# A minibinder for a gamma-butyrobetaine hydroxylase-like domain

The target is the gamma-butyrobetaine hydroxylase-like N-terminal domain-containing protein from Nitrospirota.

Target sequence: MTAVALEPRDMEWLDKGVLGIHWSDGHKGVYPIRYLRQHCPCAACVDEWTGERRLKPDDVPLLIMLQDVEPVGRYGLQFKWSDGHDTGIYAYQLLRRLCQCDKCQPVKPVEPKSRRLM

Starting binder: QERAFREIIRTIRSYYRRFVRDGELDRDAVRELRRAVRRAHETPESRFLRRQAWFLLEQLEAFLQ

In silico complex, binder last:
Amino acid sequence: MTAVALEPRDMEWLDKGVLGIHWSDGHKGVYPIRYLRQHCPCAACVDEWTGERRLKPDDVPLLIMLQDVEPVGRYGLQFKWSDGHDTGIYAYQLLRRLCQCDKCQPVKPVEPKSRRLM
Amino acid sequence: QERAFREIIRTIRSYYRRFVRDGELDRDAVRELRRAVRRAHETPESRFLRRQAWFLLEQLEAFLQ
């Protein structure tokens, strides 16, 4: 069986700070962008030897915004962030694994459903 | 044409800096920016800037939902 190559077909803003990616496998991915920034895979954010995350979650501004999103080759997206960070290239397989929709994350975080702005 | 989109982008960025700082986002001001993006003439030279302006604007508009 030959799987369809994983690639984004469309992108949209689902809510404040929540990026939607429609994947070629039919999945509608849900990505809080602060979560994406906190999981940036670049060498400044992740130690390449130990795999330990150098970036602390609280170092990411609560109100982080995307400046741009650009394809890199046929395998990933480069995200340019409002905090000036632009070295992260997210492979499509990584982005697919990071999806936070109810199906991908059946146990939700403990925070309430109400909005919280900092 | 390119100047128009650069000015729109600069204005959008100032609005989200204010929003981050103060929690303030003026719905009418954002609506006016949307009209400005729609009215600005697209040329081959400005196509990237137009796409960037729409992407940034739609991100801001999501905070008004």

Nothing here was measured experimentally; all structures and effects on binding are computational predictions.

## The aromatic side chains of helices 1 and 3

The first variant combined Y16E, F19M and F55V, and predicted binding was reduced. On binder helix 1, Y16 had lain against target M65 and Q67, and F19 against target L63. On helix 3, F55 had covered target W13, L66 and V69. The variant could not be placed reliably, perhaps because it gave up so much aromatic surface.

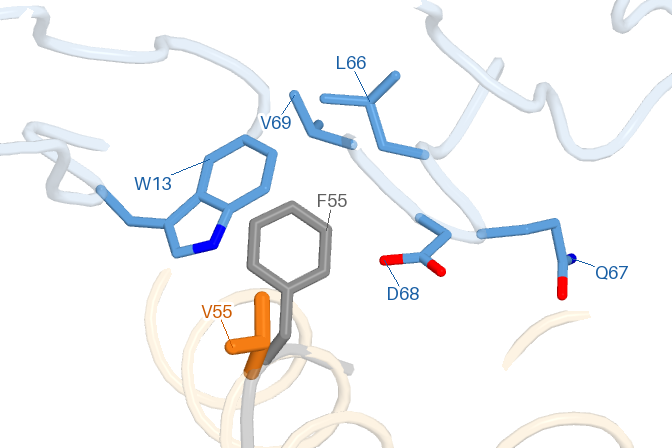
F55V near target W13, L66 and V69, overlaid on the earlier pose, with the old side chain gray, the new one orange and target residues blue. In every panel, a dashed line is a polar contact in that particular model; the description keeps to bonds found in a majority of the models.

F55H, L60A and F63N together also reduced predicted binding, leaving the binder's placement uncertain. Binder L60 had only grazed target M65, but F63 had rested on target K16, L63 and M65. Polar replacements for both phenylalanines probably suited these largely nonpolar surfaces poorly.

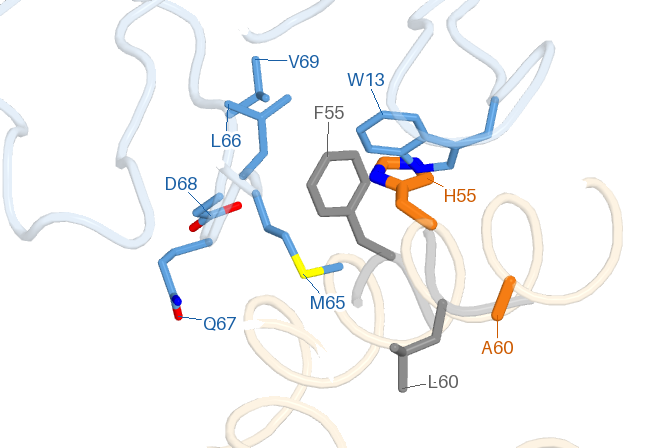
F55H and L60A, overlaid on the earlier pose, near target W13, M65 and V69.

## Helix 3 along target W13 and L66

With E58R, predicted binding improved, and this variant became the running best. Both the glutamate and the arginine only brushed target W13, so the contacts do not explain the gain.

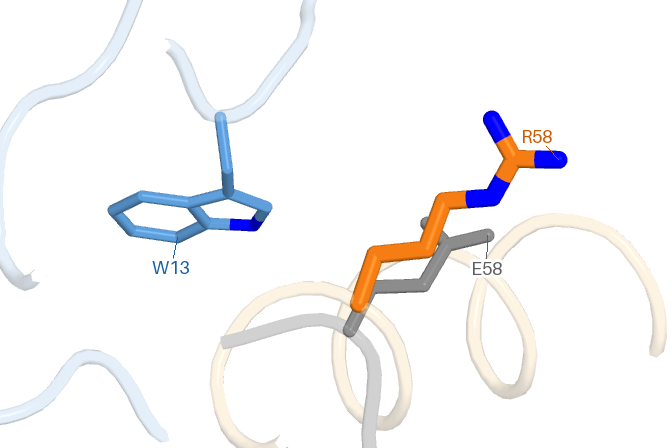
E58R beside target W13.

Q59N, made on this new background, sharply reduced predicted binding. Binder Q59 had nestled against target W13, M65 and L66 and hydrogen-bonded to the L66 backbone. The variant had no dependable bound model. Asparagine keeps the amide but is one carbon shorter, so it may not have reached that backbone.

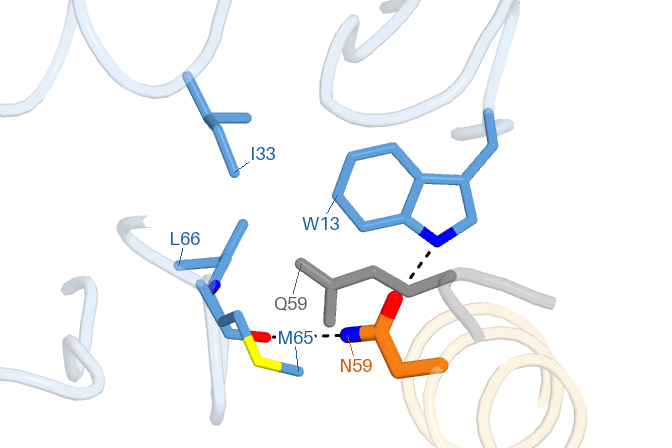
Q59N among target W13, M65 and L66.

Y16N, Q59W and Q65F came next, and predicted binding was greatly reduced, with no clear binding position. Binder Q65, at the chain's end, had made no lasting contact. Tryptophan may have crowded the site where Q59 met the target backbone, although its effect cannot be separated from the other changes.

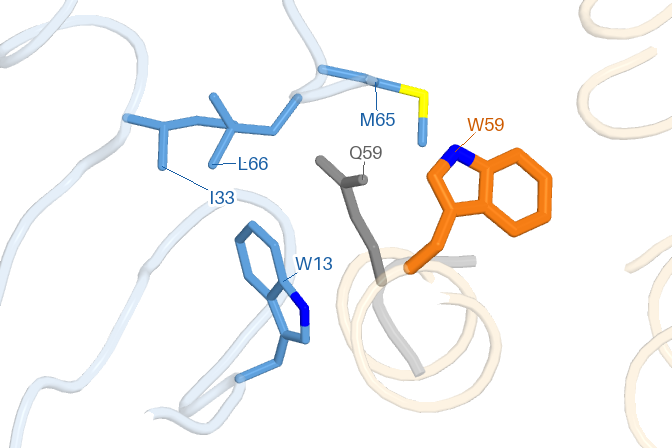
Q59W, overlaid on the earlier pose, near target W13, M65 and L66.

Predicted binding was much reduced by F55L, L56R and Q65L, and the complex was modelled only uncertainly. In the running best, binder F55 sat among target M11, W13, L19, L66 and V69, its backbone hydrogen-bonded to W13, while L56 leaned on target Q67. Leucine might have underfilled the F55 site, and arginine put a charge right beside it.

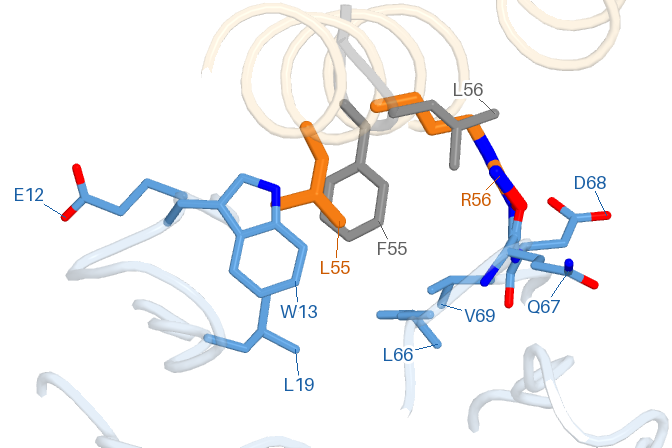
F55L and L56R near target W13, L66, Q67 and V69.

## Around target L63 and M65

V20D alone greatly reduced predicted binding. Binder V20, on helix 1, had fitted against target L63 and M65, and the variant found no convincing placement. Aspartate is costly to strip of water, and these nonpolar side chains would offer it no compensating partner.

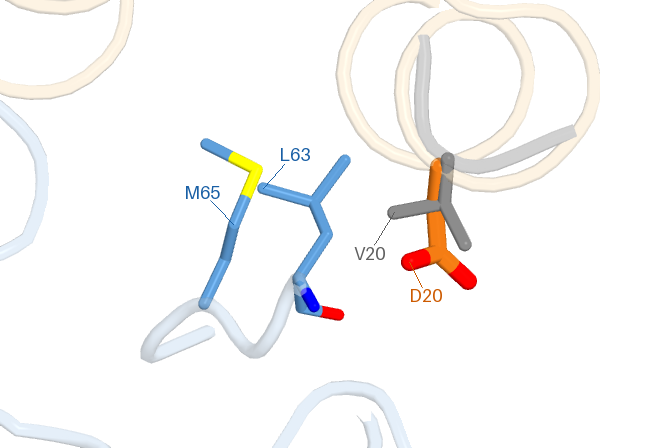
V20D, overlaid on the earlier pose, beside target L63 and M65.

Q59Y produced a steep reduction in predicted binding and no trustworthy bound structure. Tyrosine can hydrogen-bond, but its hydroxyl sits beyond a rigid ring. It probably could not reproduce glutamine's link to the target L66 backbone in the space beside W13 and M65.

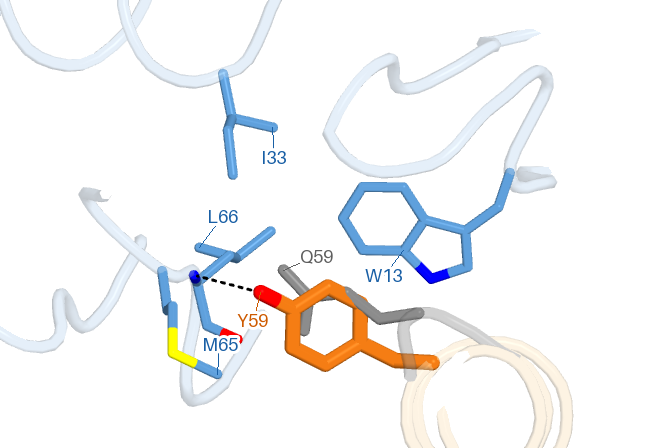
Q59Y among target W13, M65 and L66.

The combination of Y16S, F48R and R58M greatly improved predicted binding and became the running best. Binder S16 still touched target M65 but lost the tyrosine's contact with Q67, which binder R13 now lay against. Position 48 had no persistent contact before or after, and M58, like R58, only skimmed target W13. The small serine may have made room for R13, but no change was isolated, so the credit belongs to the set.

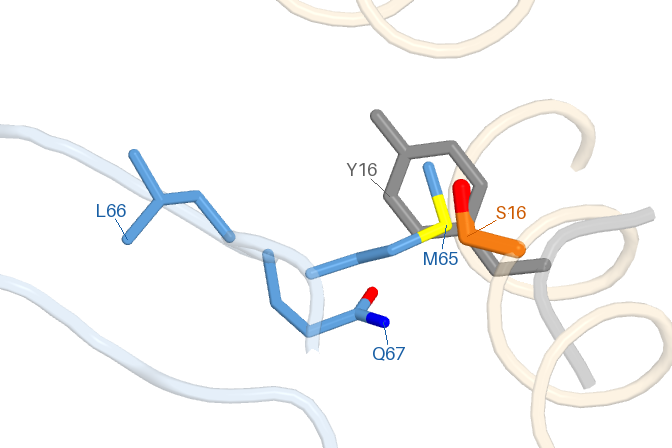
Y16S near target M65, L66 and Q67.

V20D was tried again on this background, and predicted binding was strongly reduced. The aspartate left target L63 and M65 for P61 and S82, hydrogen-bonding to S82. Meanwhile binder F63 lost target L63 and picked up G17. The new hydrogen bond apparently did not repay the lost nonpolar packing.

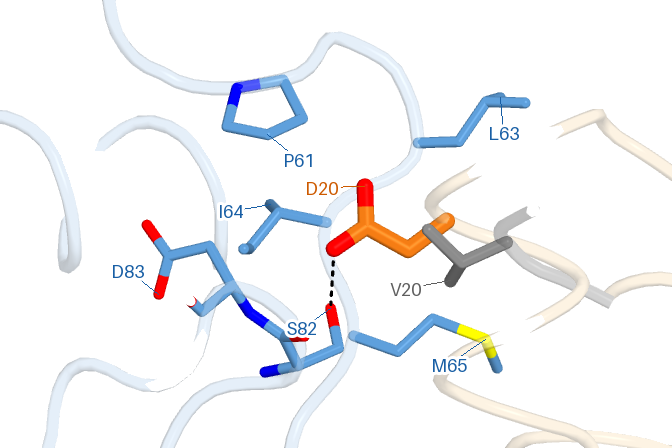
V20D near target P61, L63, M65 and S82.

Combining V20D with F55M and A62L also left predicted binding far reduced. Binder D20 scarcely reached target L63 and S82, and M55 kept the backbone hydrogen bond to target W13 without the ring's packing. L62 extended alanine's contact with target K16 to W13 and D15. The binder shifted, its R48 forming a salt bridge with target D68 and its S16 leaving M65. These new contacts seemingly could not replace the hydrophobic ones.

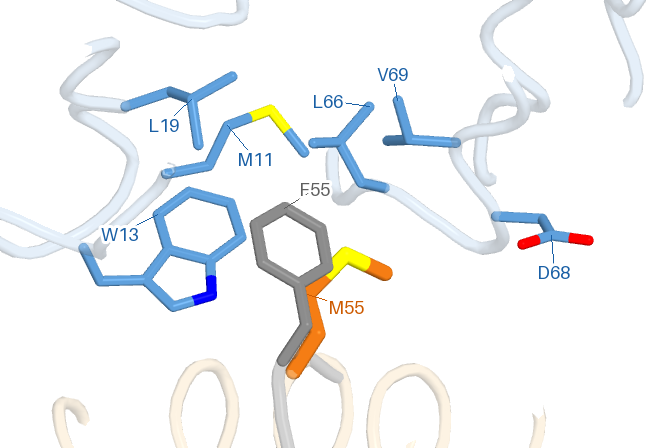
F55M among target M11, W13, L19, L66 and V69.

After F63Y, predicted binding was essentially unchanged, and the running best kept its phenylalanine. The tyrosine met the same target residues, K16, L63 and M65, suggesting that the ring did the work and the hydroxyl was merely tolerated.

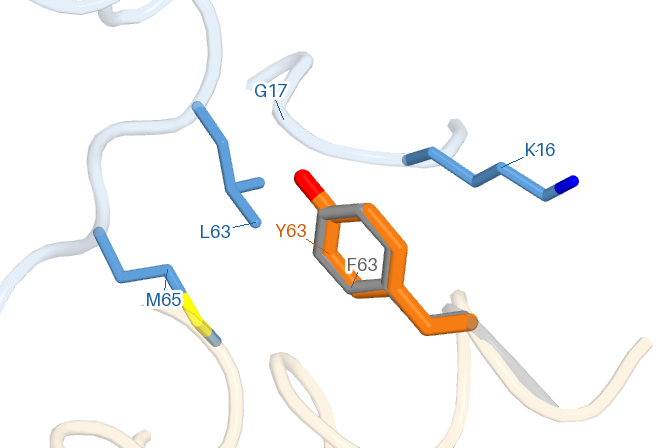
F63Y beside target K16, L63 and M65.

## The target stretch from M65 to V69

Q59E, L60N and Q65K greatly reduced predicted binding and left the binding position unresolved. Glutamate has nearly glutamine's shape but, when charged, cannot donate a hydrogen bond, which may have cost the link to the target L66 backbone. Asparagine also put a polar group where binder L60 had by now settled against target M65.

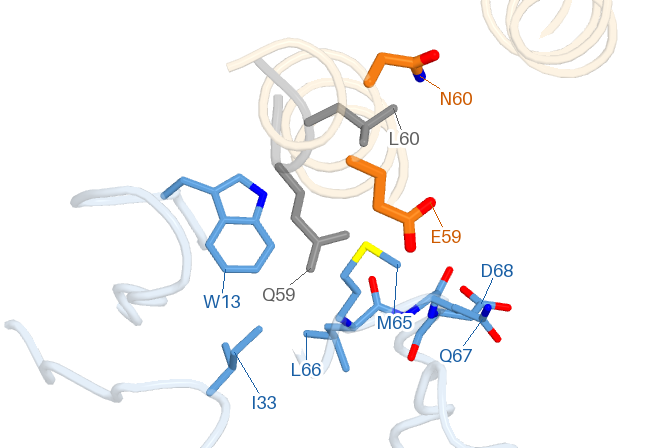
Q59E and L60N near target W13, M65 and L66.

With R13F, F19M and L56I, predicted binding was again much reduced, and no reliable complex emerged. Binder R13 had lain along target Q67, hydrogen-bonded to its backbone and formed a salt bridge with D68. A phenylalanine side chain can make neither polar interaction. The other changes reshaped side chains that had met target L63 and M65 (F19) and Q67 (L56).

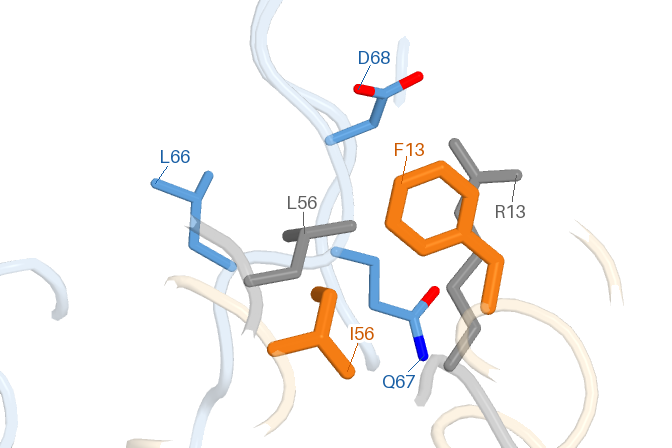
R13F and L56I near target L66, Q67 and D68.

R13N, F55Y and F63M brought a large reduction in predicted binding, without a credible placement. Asparagine lacks the length and charge with which binder R13 reached target D68. Tyrosine added a hydroxyl at the largely nonpolar F55 site, and methionine removed the ring beside target L63. Any of these could have contributed.

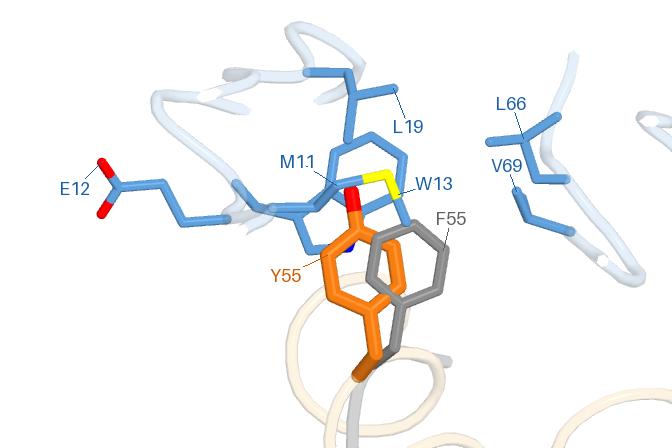
F55Y, overlaid on the earlier pose, among target M11, W13, L19, L66 and V69.

Predicted binding was heavily reduced by Q59I, and the bound structure became uncertain. Isoleucine is nonpolar, like its target neighbours, but its side chain cannot hydrogen-bond to the L66 backbone. Together with the asparagine and tyrosine results, this suggests that both reach and bonding chemistry mattered here.

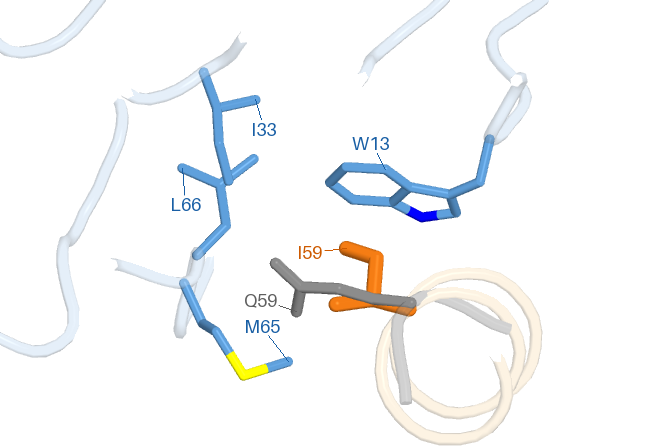
Q59I among target W13, M65 and L66.

R13Q, F19I and F63M greatly reduced predicted binding. Binder Q13 preserved the packing and backbone hydrogen bond at target Q67, but not the salt bridge to D68. I19 still met target M65, and M63 met K16 and M65, yet both lost target L63, as did binder V20. Uncovering that leucine and losing the charge pair are both plausible causes.

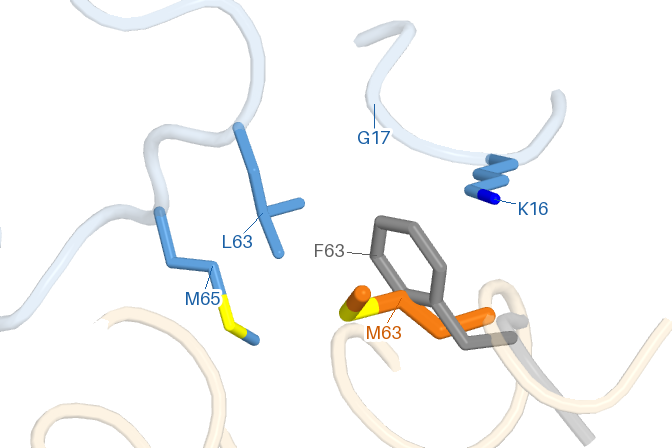
F63M near target K16, L63 and M65.

## What this target wants from a binder

The best design overall differed from the start by Y16S, F48R and E58M. Its predicted binding was greatly improved, and its interface was modelled with confidence.

Final binder: QERAFREIIRTIRSYSRRFVRDGELDRDAVRELRRAVRRAHETPESRRLRRQAWFLLMQLEAFLQ

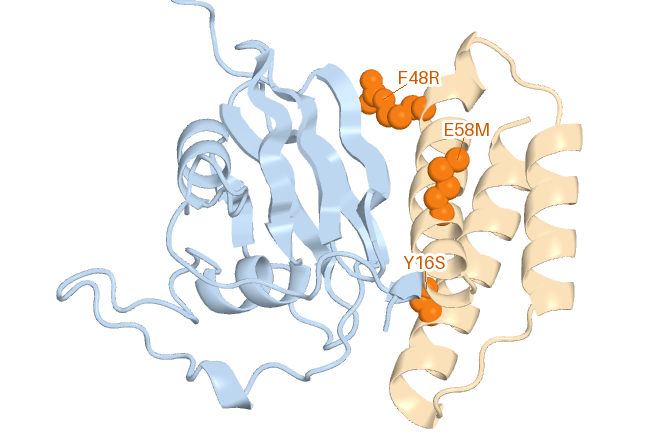
The final complex, with the target pale blue, the binder pale orange and side chains that differ from the start as orange spheres.

The predictions favor nonpolar cover for two patches of the target. Binder F55 occupied the one formed by M11, W13, L19, L66 and V69; every variant replacing it did worse, though all carried other changes. Target L63 and M65 were covered by binder F19, V20 and F63, with L60 also on M65. Position 63 accepted either phenylalanine or tyrosine.

They also favor well-placed polar groups. Glutamine at binder position 59 reached the target L66 backbone, and no replacement tried matched it. Binder R13 engaged the target Q67 backbone and D68, supported by Q52 at D68 and L56 at Q67. Serine at 16, arginine at 48 and methionine at 58 were favored as a set.

The clearest things to avoid, according to the predictions, are aspartate at binder position 20 and a shorter, aromatic or nonpolar residue at 59. Less directly, they argue against giving up the rings at 19, 55 and 63 or the positive charge at 13.